Student: What stands out in this site on the DUF6406 domain-containing protein from Saprospira?

Tutor: A lone phenylalanine, in a loop between a lysine and a proline. Much of the remaining site is acidic.

Student: The target is: MTKEYIIEQGVPAPLGSATVSAATVNAEMAVLLYFQEEQEFELEVGDEFEIQGKKYQLKSLHPDGKSRKFPYLVLIEVGQE

The starting antibody Fv, with VH and VL each numbered sequentially, is: VH: QVQLTESGPGLVAPSQSLSITCTVSGFSLTSASVHWVRQPPGKGLEWLVVIRTKGGTTYNSALKSRLSISKDNSKSQVFLKMNSLQTDDTAMYYCARLGVKNYWGQGTTLTVSS VL: DIELTQSPATLSVTPGDSVSLSCRASQSIYKVLHWYQQKSHESPRLLIKYSSELASGIPSRFSGSGSGTDFTLSINSVETEDFGMYFCQQTRSARYTFGGGTKLEIK

Co-folded model of the target and the binder:
Amino acid sequence: MTKEYIIEQGVPAPLGSATVSAATVNAEMAVLLYFQEEQEFELEVGDEFEIQGKKYQLKSLHPDGKSRKFPYLVLIEVGQE
Amino acid sequence: QVQLTESGPGLVAPSQSLSITCTVSGFSLTSASVHWVRQPPGKGLEWLVVIRTKGGTTYNSALKSRLSISKDNSKSQVFLKMNSLQTDDTAMYYCARLGVKNYWGQGTTLTVSS
Amino acid sequence: DIELTQSPATLSVTPGDSVSLSCRASQSIYKVLHWYQQKSHESPRLLIKYSSELASGIPSRFSGSGSGTDFTLSINSVETEDFGMYFCQQTRSARYTFGGGTKLEIK
């Protein structure tokens, strides 16, 4: 089972020891902010990126928020083991 | 030192096609999306199109049939083409990064006139 | 597409006045709304991102608020360099849109 990370737009969340937030979430892409390094990642579904030596992938985009209050995205950690 | 610079023909006759080039420096086209935005004289901003890091595109729905965007990552160039020009396509055309890091070119003027 | 309606079209004020500019979206965009300033013969400049976050280098007399469909840009004590055009922009949709703009001019 791959751990999933739900990042809500405008809500800072931990990603390991990093703090991230989803700055933009739309049907085709997201912008993820990494606060400690003042870095942003423009991501499409399936894109991989690295924070603090760990690799993550954008799994899905949820611009409608569904039953949540805010748009959100889902990340998975990849390259484990 | 991020810079975007537009270059285009200046004056074009109606019914012809536009080609404008955005040349970027200070970043790679594989690390940021580039947008085109236009502004008719004395009027507001109109978003046209984006080309993303991996080549995906999204177009303004009203102009989709006349627009195309492409890029050459190795030349640091983004290309906008627009067909079937009319006089109301007269505008300043900008290329821009519209993310958290926000950068605009100085714009290039297109005049569509007989 | 998501339409943004800005009001008023023109604001005439004296330096030192405080003003509010409105942007209304045709459907909820949560807080995914940004504000730009454009002075004569210049490219637009980002002022506020995500409804209320000041962009880098922007003076604190600028502030933003709102979520959903109603958004406000406020300028506390307008200075002479603030005159120009103001545009709102949404990036909630894959097709970005701008509002029609509000002109801030000297009375």
């Amino acid at each position: 089972m791959t751990k999933e990370y739900i990042i809500e737009q405008g809500v800072p969340a931990p990603l390991g020891s990093a703090t991230v937030s989803a700055a933009t979430v739309n049907a085709e892409m997201a912008v993820l902010l990494y606060f400690q390094e003042e870095q942003e990642f423009e991501l499409e579904v399936g894109d991989e990126f690295e924070i603090q030596g760990k690799k993550y992938q954008l799994k899905s985009l949820h611009p409608d928020g569904k039953s949540r209050k805010f748009p959100y995205l889902v990340l998975i950690e990849v390259g484990q083991e | 030192q991020v810079q975007l610079t537009e270059s285009g023909p200046g004056l074009v006759a109606p019914s012809q096609s536009l080609s404008i080039t955005c040349t970027v420096s200070g970043f790679s086209l594989t690390s940021a999306s580039v947008h085109w935005v236009r502004q008719p004289p004395g009027k507001g901003l109109e978003w046209l199109v984006v080309i993303r890091t991996k080549g995906g595109t999204t177009y303004n729905s009203a102009l989709k049939s006349r627009l195309s965007i492409s890029k050459d990552n190795s030349k640091s160039q983004v290309f906008l083409k627009m067909n079937s020009l009319q006089t109301d396509d007269t505008a300043m055309y900008y290329c821009a990064r519209l993310g958290v890091k926000n950068y605009w070119g100085q714009g290039t003027t297109l005049t569509v006139s007989s | 597409d998501i339409e943004l309606t800005q009001s008023p079209a023109t604001l005439s004020v004296t330096p030192g006045d405080s003003v509010s500019l409105s942007c209304r979206a045709s459907q909820s965009i949560y807080k995914v709304l940004h504000w730009y300033q454009q002075k004569s013969h210049e490219s637009p400049r980002l002022l506020i991102k995500y409804s209320s976050e000041l962009a880098s280098g922007i003076p604190s007399r600028f502030s933003g608020s709102g979520s959903g469909t109603d958004f406000t840009l406020s300028i506390n004590s307008v200075e002479t360099e603030d005159f120009g055009m103001y545009f709102c922009q949404q990036t909630r949709s894959a097709r970005y849109t701008f509002g029609g703009g509000t002109k801030l001019e000297i009375k």

Tutor: All structures and binding outcomes here are computed, not measured. Each mutant is compared with the template, the best design so far. The starting Fv has no reliably predicted placement.

Student: Gain, loss or no change from isoleucine in place of VH Ser33, with glycine in place of VL Arg92?

Tutor: A predicted loss. Neither design docks convincingly, so contacts cannot explain it.

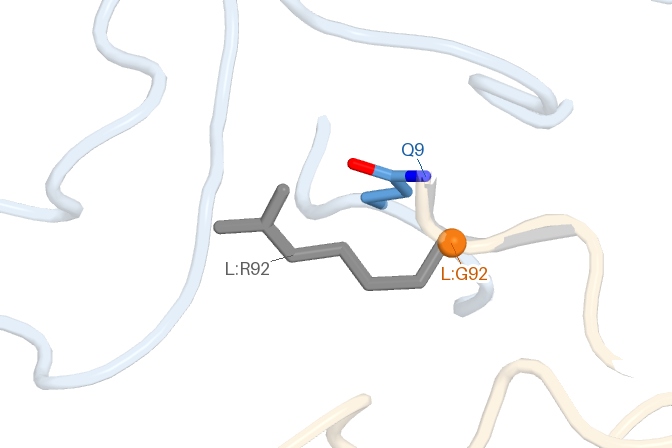
Glycine in place of VL Arg92 near Gln9, with the old binder overlaid on the new pose; old side chains are gray, new ones orange and target residues blue. Throughout, dashed lines are the polar contacts of just the one model drawn; the text goes by what most predictions agree on, which may be fewer bonds.

Student: How would you classify binding with leucine in place of VH Ala32 and serine in place of VL Ala94?

Tutor: Increased, in the prediction. A defined pose emerges, with Leu32 in CDR-H1 grazing the target's Glu40 and Glu42, and Ser94 in CDR-L3 resting against its Glu28. Either mutation could be responsible. This becomes the template.

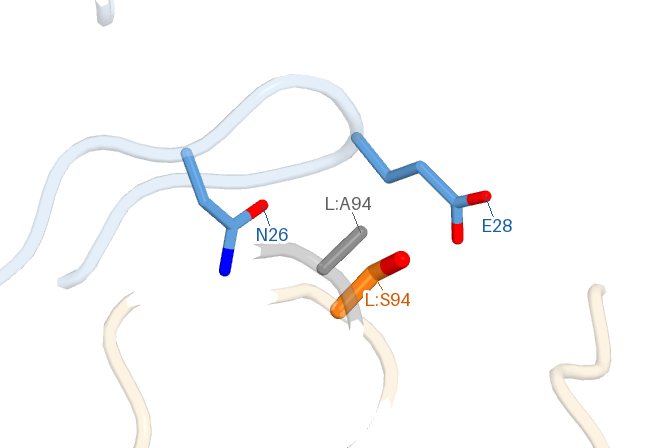
Serine in place of VL Ala94, near target Asn26 and Glu28.

Student: What follows from arginine in place of VH Ser33 and leucine in place of VL Tyr50?

Tutor: Decline, as modelled. Arg33 trades serine's hydrogen bonds to target Glu42 for a salt bridge, while VH Arg97 loses its own bridge there, suggesting competition. Leu50 in CDR-L2 still meets target Ala23 but lacks tyrosine's hydroxyl for bonding to Thr24.

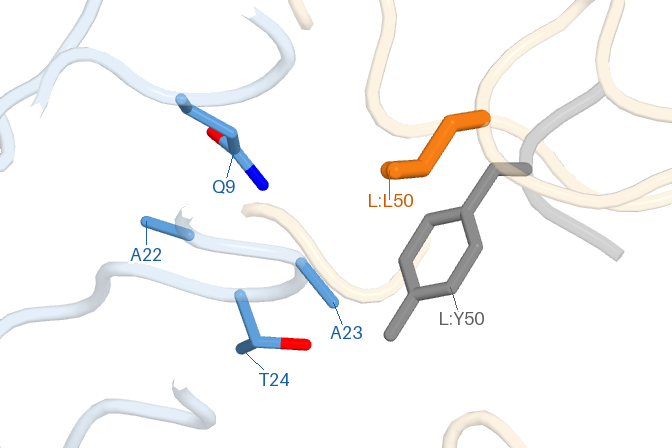
Leucine in place of VL Tyr50, near target Ala23 and Thr24.

Student: Is the binder improved by lysine in place of VH Arg52 and histidine in place of VL Tyr30?

Tutor: It appears not; predicted binding worsens sharply. In the template, Arg52 in CDR-H2 pairs with target Glu28 and Glu44, and Tyr30 in CDR-L1 lies against its Pro71. The mutant's placement is uncertain despite keeping the charge, so arginine's shape or tyrosine's larger ring may matter.

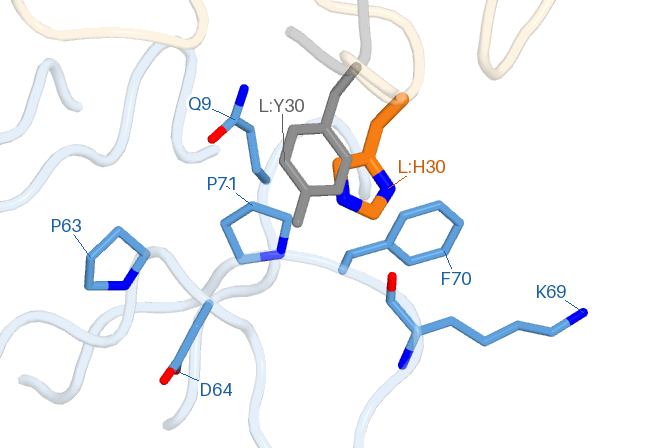
Histidine in place of VL Tyr30, near target Phe70 and Pro71.

Student: Does leucine in place of VH Lys54, with serine in place of VL Arg92, give better affinity than the template?

Tutor: No, much poorer predicted affinity, with no dependable pose. Leucine cannot reproduce Lys54's salt bridge to target Asp47, and serine may be too short for Arg92's bond to the target's Pro63 backbone.

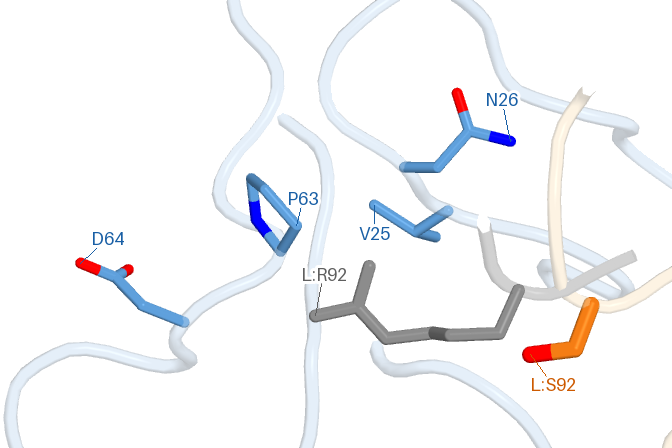
Serine in place of VL Arg92, near target Val25, Asn26 and Pro63.

Student: Characterise tyrosine in place of VH Lys101.

Tutor: Severely impaired binding is predicted, and the pose becomes unreliable. Lys101 in CDR-H3 only brushes target Glu38 and Glu40, but a neutral ring may suit that acidic patch poorly.

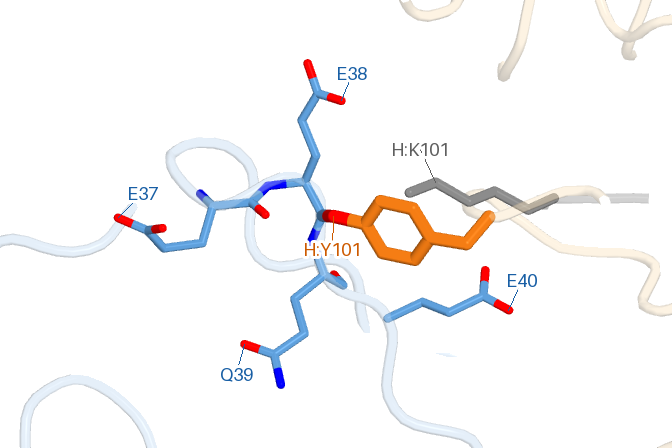
Tyrosine in place of VH Lys101, near target Glu38 and Glu40.

Student: Gain, loss or no change from isoleucine in place of VH Arg52 and lysine in place of VL Tyr50?

Tutor: A computed loss, with uncertain docking. Isoleucine cannot pair with target Glu28 or Glu44, and lysine lacks the ring that covers its Ala23. Either could hurt.

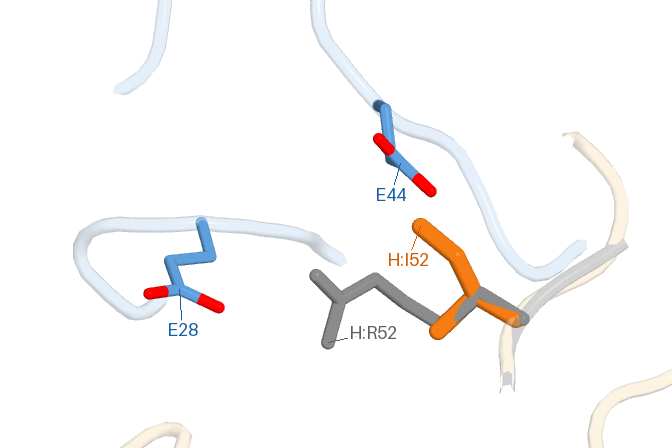
Isoleucine in place of VH Arg52, overlaid on the earlier pose near target Glu28 and Glu44.

Student: How would you classify isoleucine in place of VL Val32 with phenylalanine in place of VL Tyr50?

Tutor: Predicted binding is decreased, and no clear pose survives. Val32 skims target Gln9 and Thr24, where extra bulk might crowd, and phenylalanine lacks the hydroxyl that bonds to Thr24.

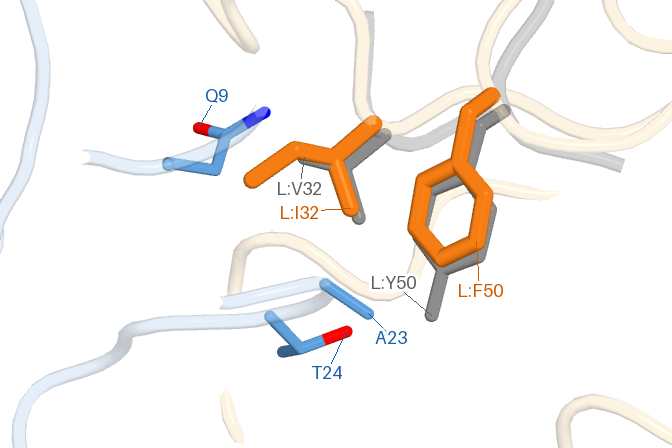
Isoleucine in place of VL Val32 and phenylalanine in place of VL Tyr50, near target Gln9, Ala23 and Thr24.

Student: What is the consequence of arginine in place of VH Lys101?

Tutor: Essentially none is predicted, so the template stays. Arginine still brushes target Glu40, though no longer Glu38. Set beside the tyrosine result, this suggests positive charge matters more than close contact here.

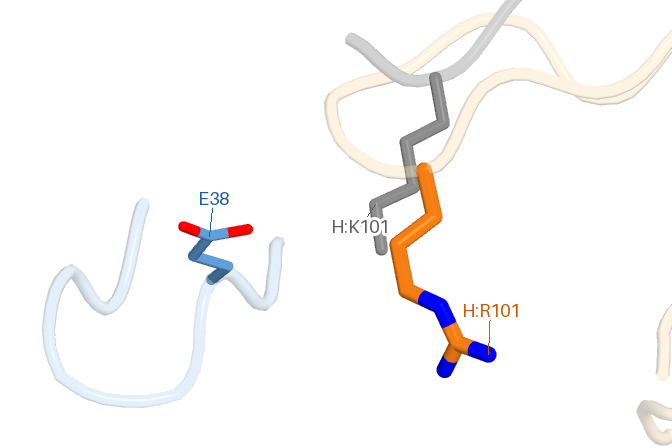
Arginine in place of VH Lys101, near target Glu38.

Student: Is the binder improved by arginine in place of VH Lys54 and threonine in place of VH Gly56?

Tutor: It appears so, by prediction. Arg54 keeps the bridge to target Asp47 and leans on its Glu44. Thr56 nestles against Glu44 and hydrogen-bonds to it, where glycine made no lasting contact. VH Arg52 loses its Glu44 bridge, while VL Ser94 gains a bond to target Asn26. Both mutations enter the template, their contributions unresolved.

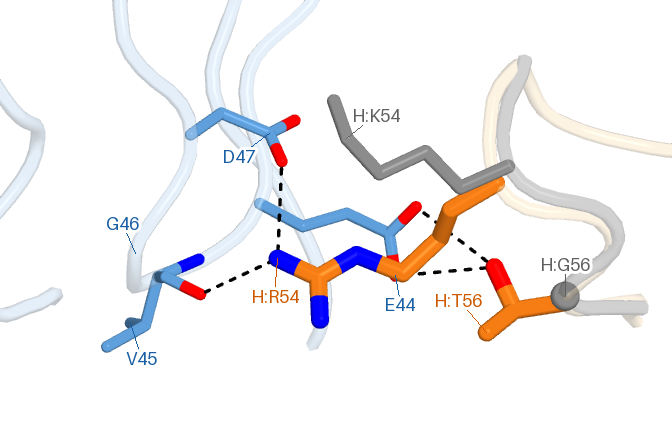
Arginine in place of VH Lys54 and threonine in place of VH Gly56, near target Glu44 and Asp47.

Student: Does histidine in place of VH Val100, with tryptophan in place of VL Tyr50, give better affinity?

Tutor: No, far poorer predicted affinity, without a trustworthy pose. Val100 fits against target Leu33 and Glu40, bonding to the latter through its backbone, while Tyr50 covers target Ala23. Both replacements are larger and may not fit.

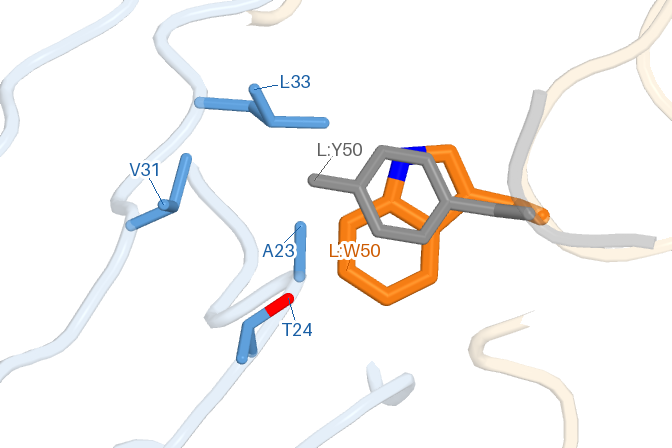
Tryptophan in place of VL Tyr50, overlaid on the earlier pose near target Ala23, Thr24 and Leu33.

Student: Characterise valine in place of both VH Arg52 and VH Arg54.

Tutor: Greatly impaired binding in the model, and the placement turns doubtful. Short, neutral valines cannot form the arginines' bridges to target Glu28 and Asp47, which probably help anchor CDR-H2.

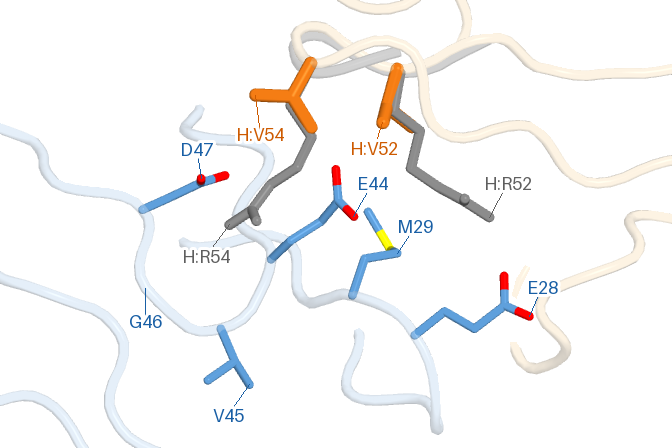
Valine in place of VH Arg52 and VH Arg54, overlaid on the earlier pose near target Glu28, Glu44 and Asp47.

Student: Gain, loss or no change from glutamine in place of VL Arg92?

Tutor: A large predicted gain. Arginine bonds to the target's Pro63 backbone. Glutamine instead hydrogen-bonds to target Gln9 and the Val25 backbone, while its own backbone bonds to Asn26. Its amide, both donor and acceptor, seems to suit this polar patch, outweighing the contacts VH Arg52 and Thr58 lose with target Glu28. This becomes the template.

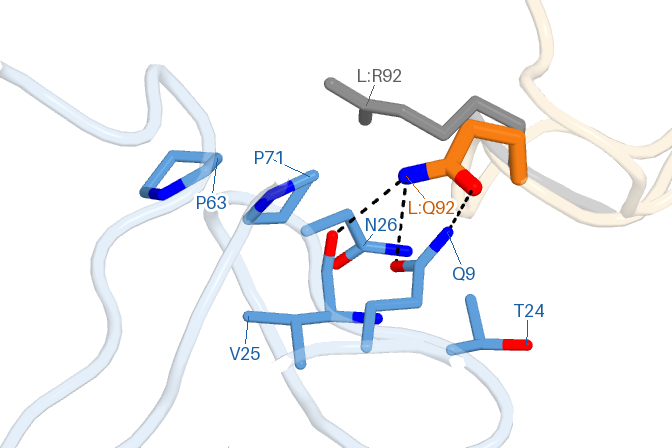
Glutamine in place of VL Arg92, near target Gln9, Val25, Asn26 and Pro63.

Student: How would you classify isoleucine in place of VH Leu32 with asparagine in place of VL Thr91?

Tutor: Computed binding is decreased. Both positions remain marginal, with Ile32 near target Glu42 and Asn91 near its Thr24 and now Asn26. The cost may be indirect: VH Arg97 loses its bridges to target Glu40 and Glu42, and VL Gln92 its Asn26 bond, although the Glu28 contacts return.

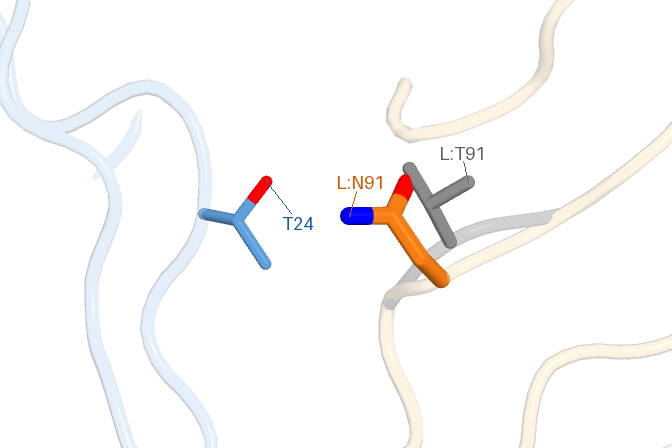
Asparagine in place of VL Thr91, near target Thr24.

Student: What follows from serine in place of VL Tyr50 and asparagine in place of VL Ser94?

Tutor: Decline, as predicted by the model. Ser50 loses tyrosine's contact with target Ala23, presumably being too small. Asn94 keeps serine's hydrogen bond to target Glu28 but drops the one to Asn26.

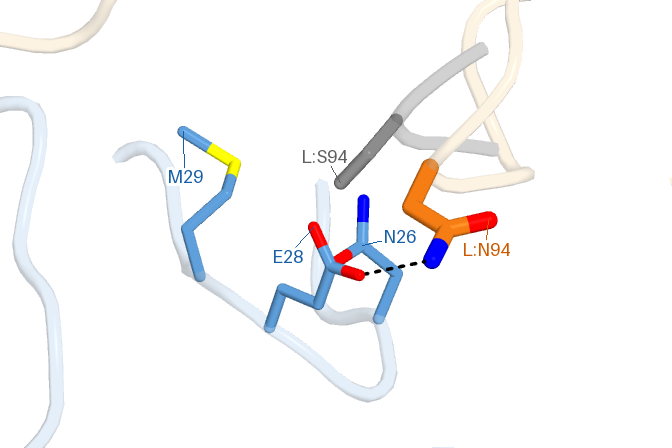
Asparagine in place of VL Ser94, near target Asn26 and Glu28.

Student: Is the binder improved by phenylalanine in place of VH Leu32 and tryptophan in place of VH Arg54?

Tutor: It appears not; predicted binding worsens. Phe32 loses leucine's light touch on target Glu42. Uncharged Trp54 merely skims target Asp47, giving up arginine's salt bridge, its Val45 backbone bond and its Glu44 packing. VH Arg97's bridges also disappear.

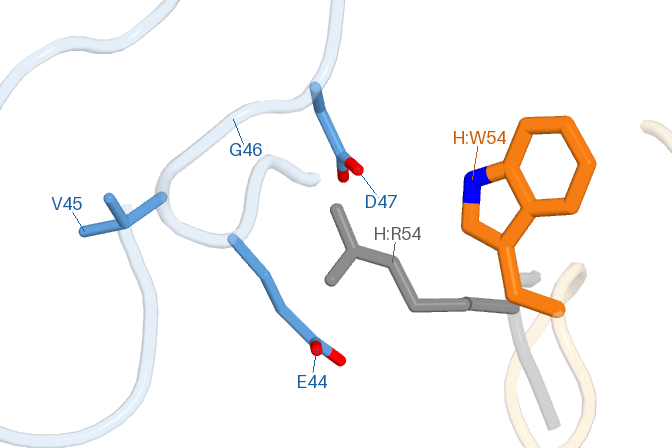
Tryptophan in place of VH Arg54, near target Glu44, Val45 and Asp47.

Student: Does lysine in place of VH Ser33, with threonine in place of VH Gly99, give better affinity?

Tutor: No, poorer predicted affinity. Lys33 swaps serine's hydrogen bonds to target Glu42 for a salt bridge, and Thr99 bonds there too, whereas glycine only grazed Glu40. VH Arg52 regains target Glu28, but VH Thr56 loses Glu44 and VH Arg97 loses Glu40. Crowding around Glu42 may shift the neighbouring loops.

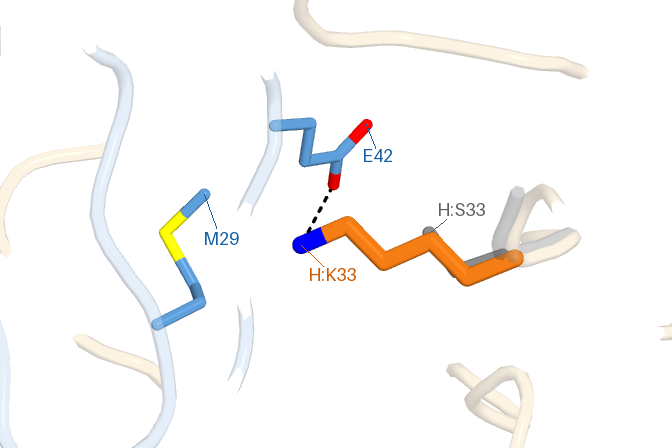
Lysine in place of VH Ser33, near target Met29 and Glu42, with the old binder overlaid on the new pose.

Student: Which design is best overall?

Tutor: The template carrying VH Leu32, Arg54 and Thr56 with VL Gln92 and Ser94. It has a confidently modelled interface and far better predicted binding than the start: VH: QVQLTESGPGLVAPSQSLSITCTVSGFSLTSLSVHWVRQPPGKGLEWLVVIRTRGTTTYNSALKSRLSISKDNSKSQVFLKMNSLQTDDTAMYYCARLGVKNYWGQGTTLTVSS VL: DIELTQSPATLSVTPGDSVSLSCRASQSIYKVLHWYQQKSHESPRLLIKYSSELASGIPSRFSGSGSGTDFTLSINSVETEDFGMYFCQQTQSSRYTFGGGTKLEIK

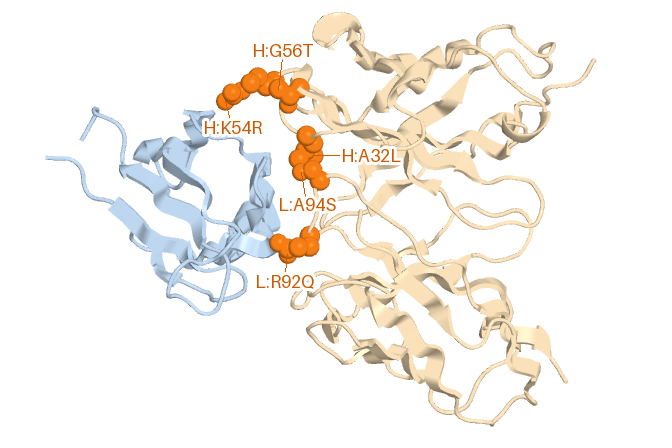
The final complex, with the target pale blue, the binder pale orange and side chains that differ from the start as orange spheres.

Student: What does this target want from a binder?

Tutor: The predictions favor positive and hydrogen-bonding groups along its acidic stretch: VH Arg97 at Glu40 and Glu42, Arg54 at Asp47, little Ser33 at Glu42 and Thr56 at Glu44. Compact VH Val100 sits against Glu40, and VH position 101 does best with lysine or arginine.

On VL, they favor neutral polar residues, Gln92 for the target's Gln9, Val25 and Asn26, and Ser94 for its Asn26 and Glu28. Tyr30 covers target Phe70 and Pro71, and Tyr50 its Ala23.

They disfavor hydrophobic replacements for the VH positive charges, long basic side chains at VH 33, and replacing either tyrosine, although most of that evidence comes from paired mutations.